Mutating a minibinder against a Lachnospiraceae emp24/gp25L/p24 family protein

The target, an emp24/gp25L/p24 family protein from Lachnospiraceae, or possibly one domain of it: MDTDFYNIAFEQMNSTHSHNIDMDAGESIKVKIISKSGKISVQVYNEDDQPVYRGDDVTDAEFEIQINEKGTYRLCVSGKKAKGHVIFSRCKEEKDIKNE

The starting minibinder, 92 residues long: SKNNPIAISPIQKEKKKDGTFNARVTFFDKKGNDKSIVIPQKDLEKPYEETIKVGDKEYTVKITAKKREEDGEKYWAFKVTANGQEKRQKLR

Predicted structure:
Amino acid sequence: MDTDFYNIAFEQMNSTHSHNIDMDAGESIKVKIISKSGKISVQVYNEDDQPVYRGDDVTDAEFEIQINEKGTYRLCVSGKKAKGHVIFSRCKEEKDIKNE
Amino acid sequence: SKNNPIAISPIQKEKKKDGTFNARVTFFDKKGNDKSIVIPQKDLEKPYEETIKVGDKEYTVKITAKKREEDGEKYWAFKVTANGQEKRQKLR
Repeated sequence: MDTDFYNIAFEQMNSTHSHNIDMDAGESIKVKIISKSGKISVQVYNEDDQPVYRGDDVTDAEFEIQINEKGTYRLCVSGKKAKGHVIFSRCKEEKDIKNE
Repeated sequence: SKNNPIAISPIQKEKKKDGTFNARVTFFDKKGNDKSIVIPQKDLEKPYEETIKVGDKEYTVKITAKKREEDGEKYWAFKVTANGQEKRQKLR
């Protein structure tokens, strides 16, 4: 059930790409960002076009956004001379983030 | 509380001259107003909870961080909560 649902690699991107995904409450969107050069921005919007995540000119990052409301979410990846890779996955909530 | 979601940014590591870092997270409302919270590394293991104002609305923000190690690689595991929204992040 934890599979990539939006995976975009780019060599020199100067555009915005988007993807819609249906999510259930309690699921999470896992995001991995690899920025090799240029600028990458990432946003996630809910069905009401309200932002729930915004990263301008992001560096390498790995995070999870918990979804509280069932609905369709719009994932946006924008670049300026961008080289890199952005991967979105649906996954279970990470409950044990401790190694203690 | 208010039902307006608020966008949570990636946590950014800001290096300081003494070799430690500050963790910065920014919150954006739908109009693009923002507010940043900065937590010095020495305070990361203390729970952070504050009410902040972004634009004309208030949000209760909670930030926790735990130091973890997997496969010999150390990182900070962050959890940021704002108005019921939650984002978890590894910061290496």

The site lay mostly on target strands. Binder strand 7 paired with one of them, with backbone hydrogen bonds from E86, R88 and K90 to target Q66, E64 and E62. Alongside, the binder's N-terminal loop lay across target Q50 to V58, including the aromatic Y53.

All structures and binding outcomes here came from computation, not experiment. Each candidate carried one mutation and was compared with the template, the best design up to that point.

1. I11H changed a binder loop residue that had no lasting contact with the target. The mutation was predicted to harm binding, and the template was kept. The complex could not be modelled reliably, so the contacts offered no explanation.

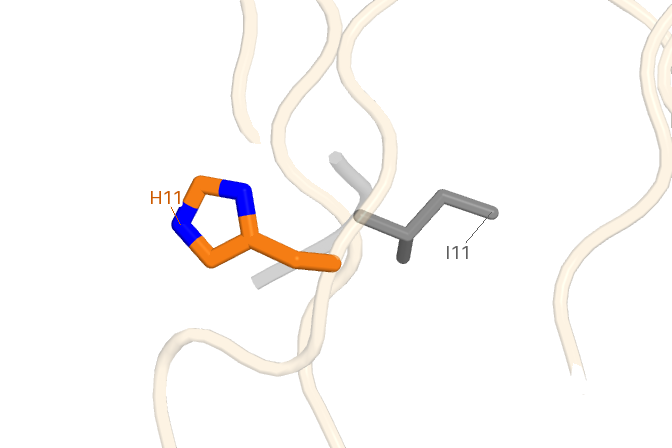
I11H, with the old side chain gray and the new one orange; target residues, blue in these close-ups, were too distant to draw. Dashes in these pictures mark polar contacts in a single prediction; the description keeps to bonds found in a majority of the models.

2. F28Y added a hydroxyl to a ring on binder strand 2 that rested against target R54. With it introduced, predicted binding stayed about the same, and the template stood. Tyrosine also lay against R54, which suggested that the shared ring supplied the contact and the hydroxyl added little.

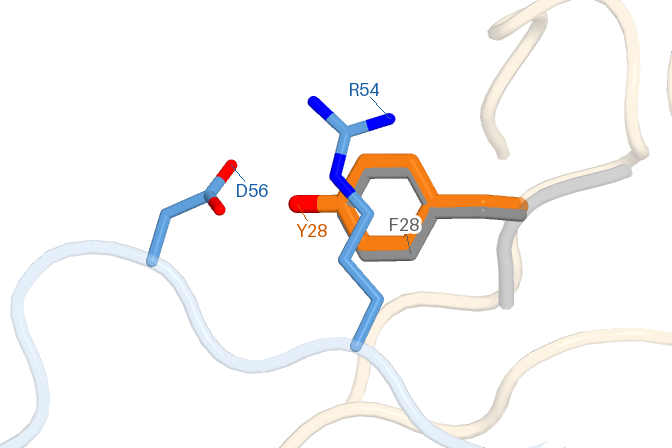
F28Y beside target R54 and D56.

3. I8L altered a binder loop residue that only grazed target V52, Y53 and R54. This candidate was predicted to bind far worse and was dropped. No dependable binding mode emerged. Isoleucine branches next to the backbone and favours an extended chain, so it may have helped shape the loop.

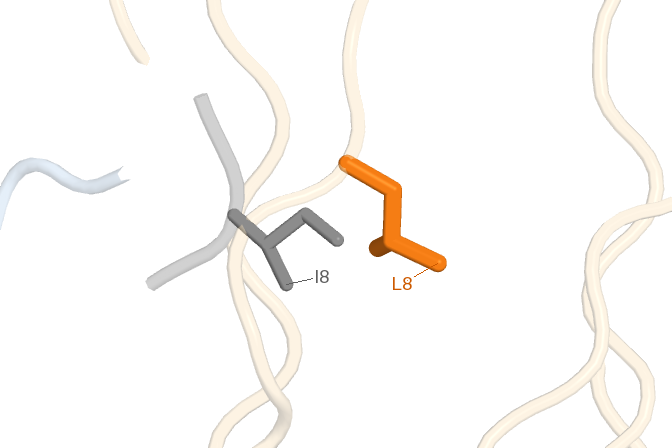
I8L, with no target residue near enough to be drawn.

4. R68K swapped one positive side chain for another on binder strand 5, where the arginine leaned on target K98. Next to the template, the candidate had far worse predicted binding and was discarded. Its placement on the target was uncertain, and the arginine's modest contact did not explain so large a loss.

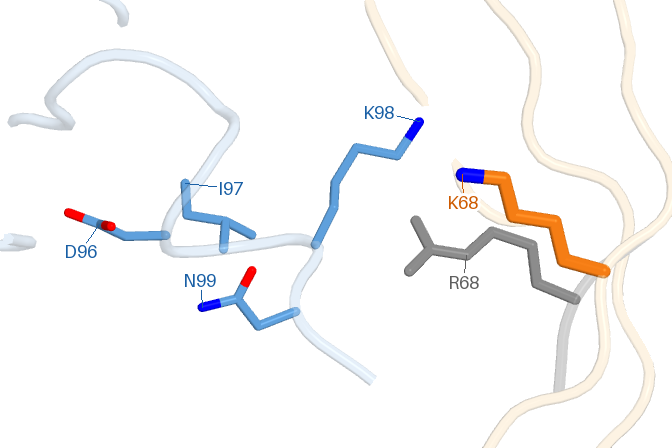
R68K near target D96, I97, K98 and N99.

5. R68H replaced the same arginine, next to target K98, with a shorter, mostly neutral residue. The modelled interaction was essentially unaffected, and the template stayed. Histidine made no persistent target contact, so touching K98 appeared dispensable, which made the lysine result harder to interpret.

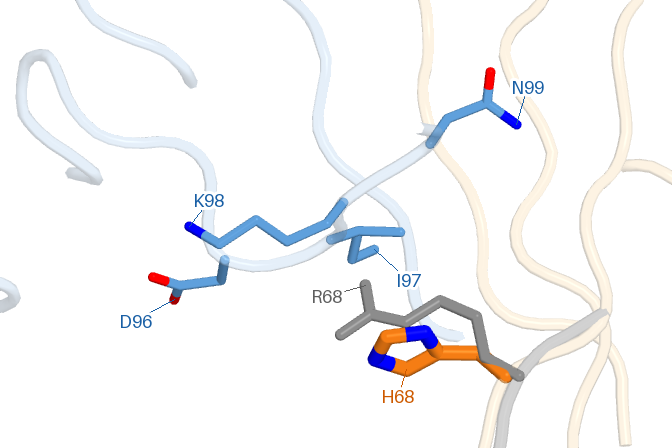
R68H near target D96, I97, K98 and N99.

6. R88H fell on binder strand 7, where the arginine paired its backbone with target E64 and formed a salt bridge to target E93. For predicted binding it was very harmful, and arginine was retained. The model gave no trustworthy complex. Histidine probably lacked the reach and charge to engage the acidic residues there.

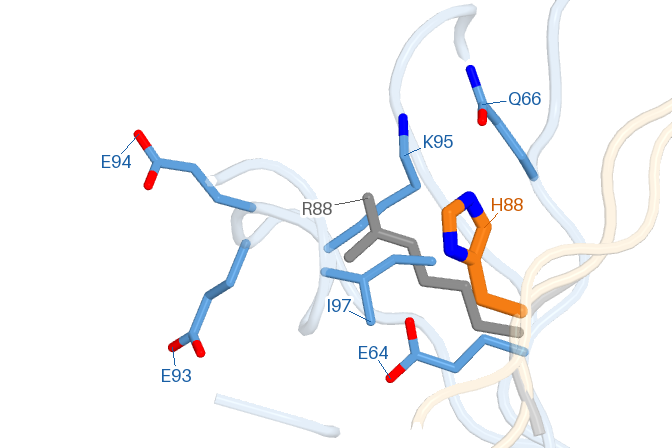
R88H among target E64, Q66, E93, E94, K95 and I97.

7. E86L removed a charge from binder strand 7. The glutamate had lain against target Q66 and paired with its backbone, close to the similarly charged target E93. With leucine introduced, predicted binding weakened, so the template stood. Both Q66 contacts survived. Any relief of repulsion was perhaps outweighed by putting a greasy side chain in polar surroundings.

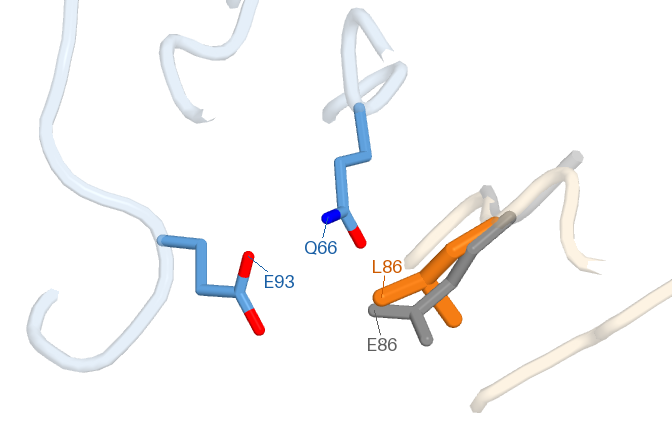
E86L beside target Q66 and E93.

8. Q89S shortened a residue on binder strand 7 that sat against target F63. This candidate was predicted to bind better and became the template. Serine still touched F63. In the binder's loop, P5 now met target V52, while A7 and I8 gained backbone hydrogen bonds to target P51 and V52, respectively. The smaller side chain may have let the loop settle closer.

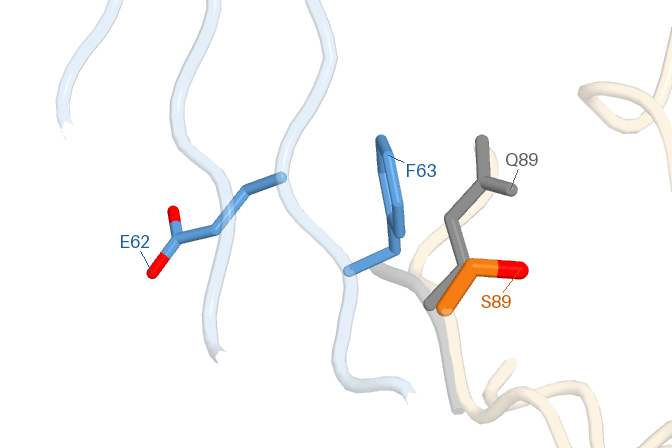
Q89S beside target E62 and F63.

9. K87L changed the residue on binder strand 7 that lay against target Y53 and F63. Next to the template, its computed binding was far better, and it became the new template, carrying Q89S along. Leucine touched the same rings, probably suiting them because it offered hydrocarbon surface with no charge to bury. Elsewhere, the binder's A77 backbone gained a hydrogen bond to target N99, binder E86 a salt bridge to target K95, and binder P10 a contact with target V58. The new P5 contact and A7 hydrogen bond were lost, as was binder K30's contact with target P51.

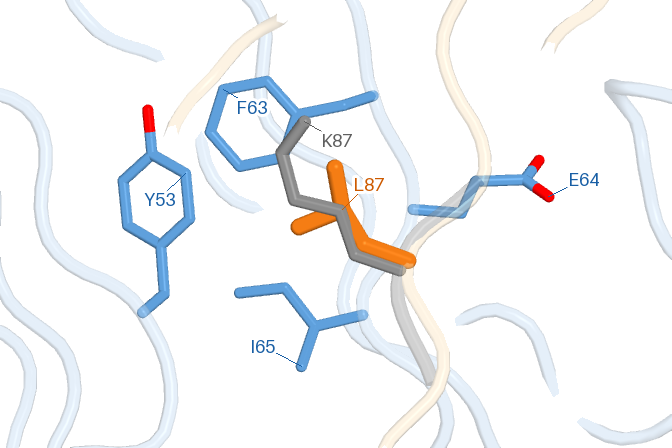
K87L with target Y53, F63, E64 and I65.

10. P10A removed a proline from the binder's loop, where it rested on target Y53, G55 and V58. The modelled interaction was strongly disfavoured, and proline stayed. The binder could no longer be placed with confidence. The ring probably provided both nonpolar contact and a restraint on the backbone.

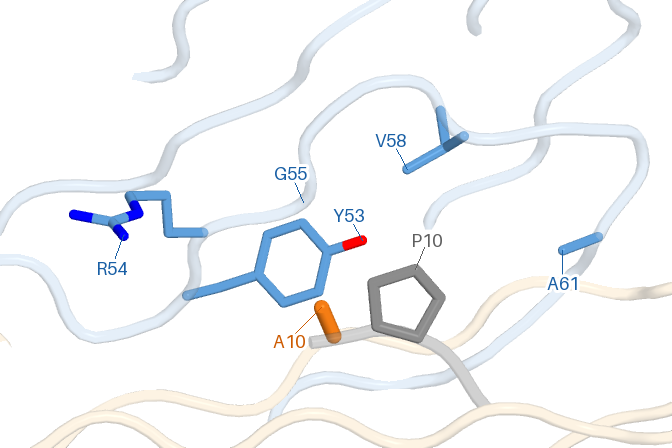
P10A with target Y53, R54, G55, V58 and A61.

11. I6V trimmed a binder loop residue that brushed target P51 and V52. For predicted binding it was inconsequential, and it was not adopted. Valine made the same glancing contacts, consistent with a peripheral position. Gains elsewhere, including a salt bridge from binder K79 to target E100, brought no clear benefit.

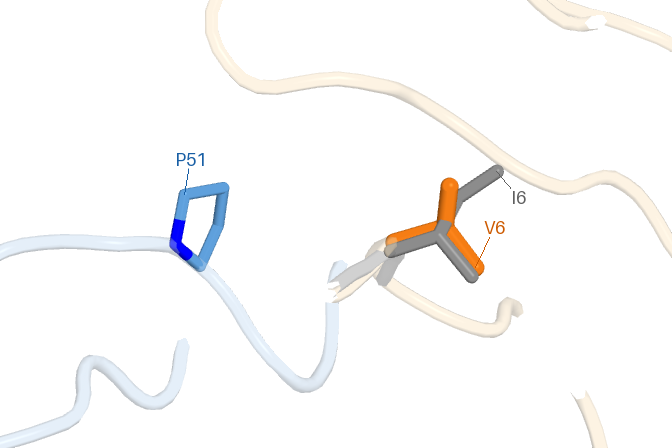
I6V beside target P51.

12. R68K was made on the template carrying Q89S and K87L, in which the binder's arginine only skimmed target K98. With lysine introduced, predicted binding stayed about the same, and the template was kept. Lysine skimmed K98 too, and binder K30 regained target P51. The contrast with candidate 4 suggested that the effect depended on the rest of the interface, or that the earlier prediction was fragile.

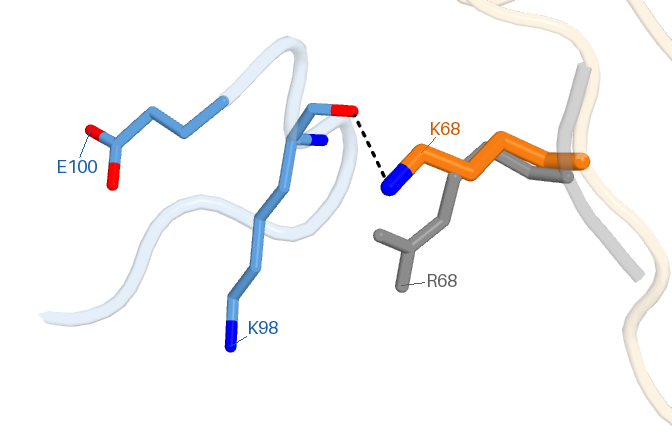
R68K near target K98 and E100.

13. E86K reversed the charge of a binder residue that now formed a salt bridge to target K95 as well as contacting target Q66. This candidate was predicted to bind far worse and was rejected. Lysine kept the Q66 contacts and even added a hydrogen bond there. However, binder R88 lost its hydrogen bonds to target S28 and Q66, and binder A77 lost its bond to target N99. A positive charge near target K95 and binder R88 may have unsettled that network.

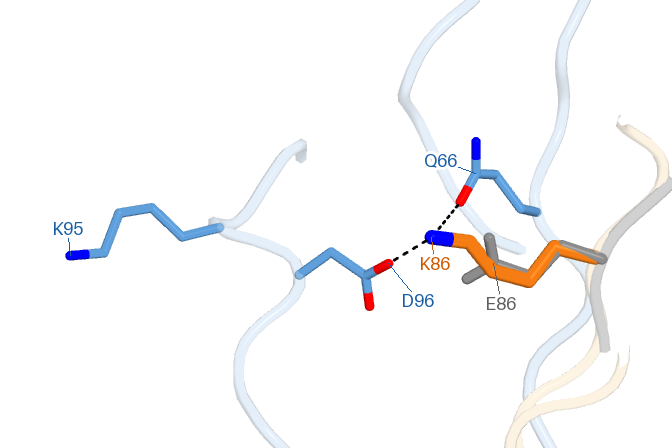
E86K with target Q66, K95 and D96.

14. E86T put a small, neutral, polar residue in place of the same glutamate, the partner of target Q66 and K95. It was predicted to bind about as well as the template and was not carried forward. Threonine held on to Q66 without the K95 salt bridge. Binder L87 gained target I65, while binder R88 lost side-chain interactions with target S28 and E64. The K95 bridge therefore seemed optional.

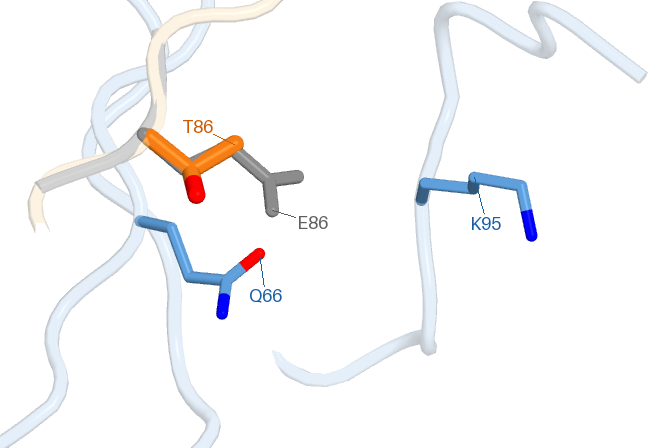
E86T beside target Q66 and K95.

15. A7S added a hydroxyl to a binder loop alanine nestled against target P51, V52 and Y53. The modelled interaction was disfavoured, and alanine stayed. Serine hydrogen-bonded to the P51 backbone but packed only against Y53. Despite some gains elsewhere, binder I8 lost a backbone hydrogen bond to target R54, binder P10 left target G55, and the bridge from binder E86 to target K95 broke. Satisfying the hydroxyl may have shifted the loop.

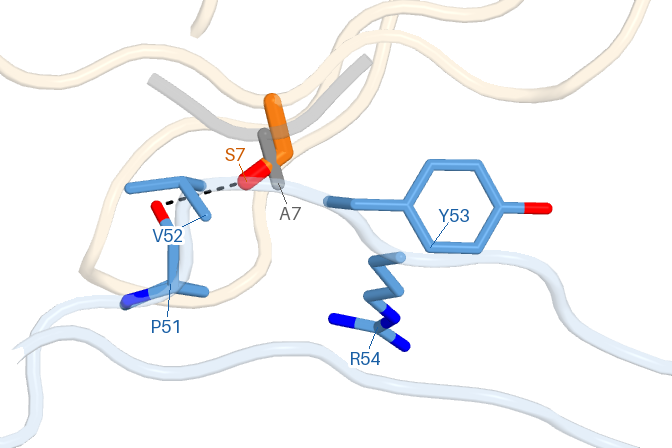
A7S with target P51, V52, Y53 and R54.

16. R68E reversed the charge of the binder arginine that lightly touched target K98. The mutation was predicted to be very harmful to binding and was dropped. Glutamate found no regular target partner. Binder K30 regained target P51, but binder T64, A77 and K79 all lost contacts with target N99. The damage thus seemed indirect, with the negative charge perhaps altering how the target's C-terminal tail lay on the binder.

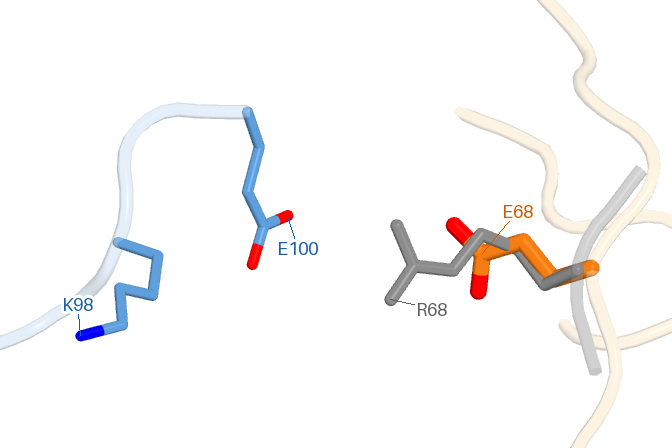
R68E near target K98 and E100.

17. A7T placed a branched, polar side chain where the binder's alanine met target P51, V52 and Y53. With threonine introduced, predicted binding weakened greatly, and the template stood. There was no reliable complex to inspect. Together with the serine result, this suggested a snug, nonpolar spot with little room beyond a methyl group.

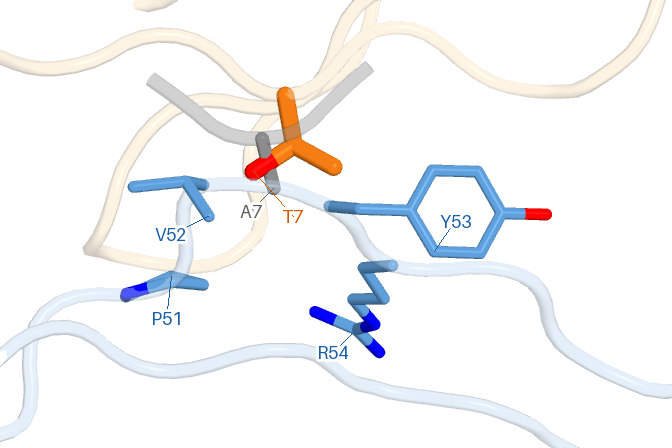
A7T with target P51, V52, Y53 and R54.

The best design was candidate 9, combining Q89S and K87L, with a confidently modelled interface and far better predicted binding than the start: SKNNPIAISPIQKEKKKDGTFNARVTFFDKKGNDKSIVIPQKDLEKPYEETIKVGDKEYTVKITAKKREEDGEKYWAFKVTANGQELRSKLR

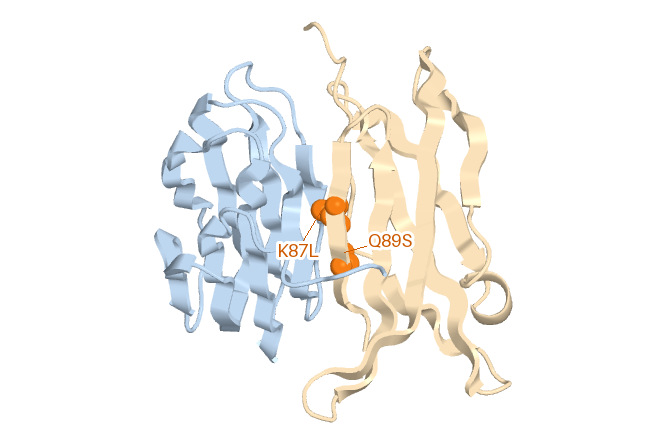
The final complex, with the target pale blue, the binder pale orange and the side chains changed by K87L and Q89S as orange spheres.

Overall, the predictions favoured a binder that paired a strand with target E62 to Q66 and presented a nonpolar side chain, here L87, to target Y53 and F63. On that strand they preferred small serine to glutamine at 89, and long, positive arginine to histidine at 88. Binder K90 and R92 formed salt bridges to target E62, though neither was varied. Binder position 86 accepted glutamate or threonine, whereas leucine and especially lysine were disfavoured.

In the binder's loop, the predictions favoured keeping the small, nonpolar A7 and the rigid P10 against target Y53, avoiding serine or threonine at 7. They also favoured retaining I8 and I11, even though these made little or no contact at the start. Valine was tolerated at binder position 6, and either phenylalanine or tyrosine at 28, against target R54. Binder T64, K66, A77 and K79 held the target's tail at N99 and E100. At nearby binder position 68, lysine gave mixed results, and glutamate was the residue to avoid.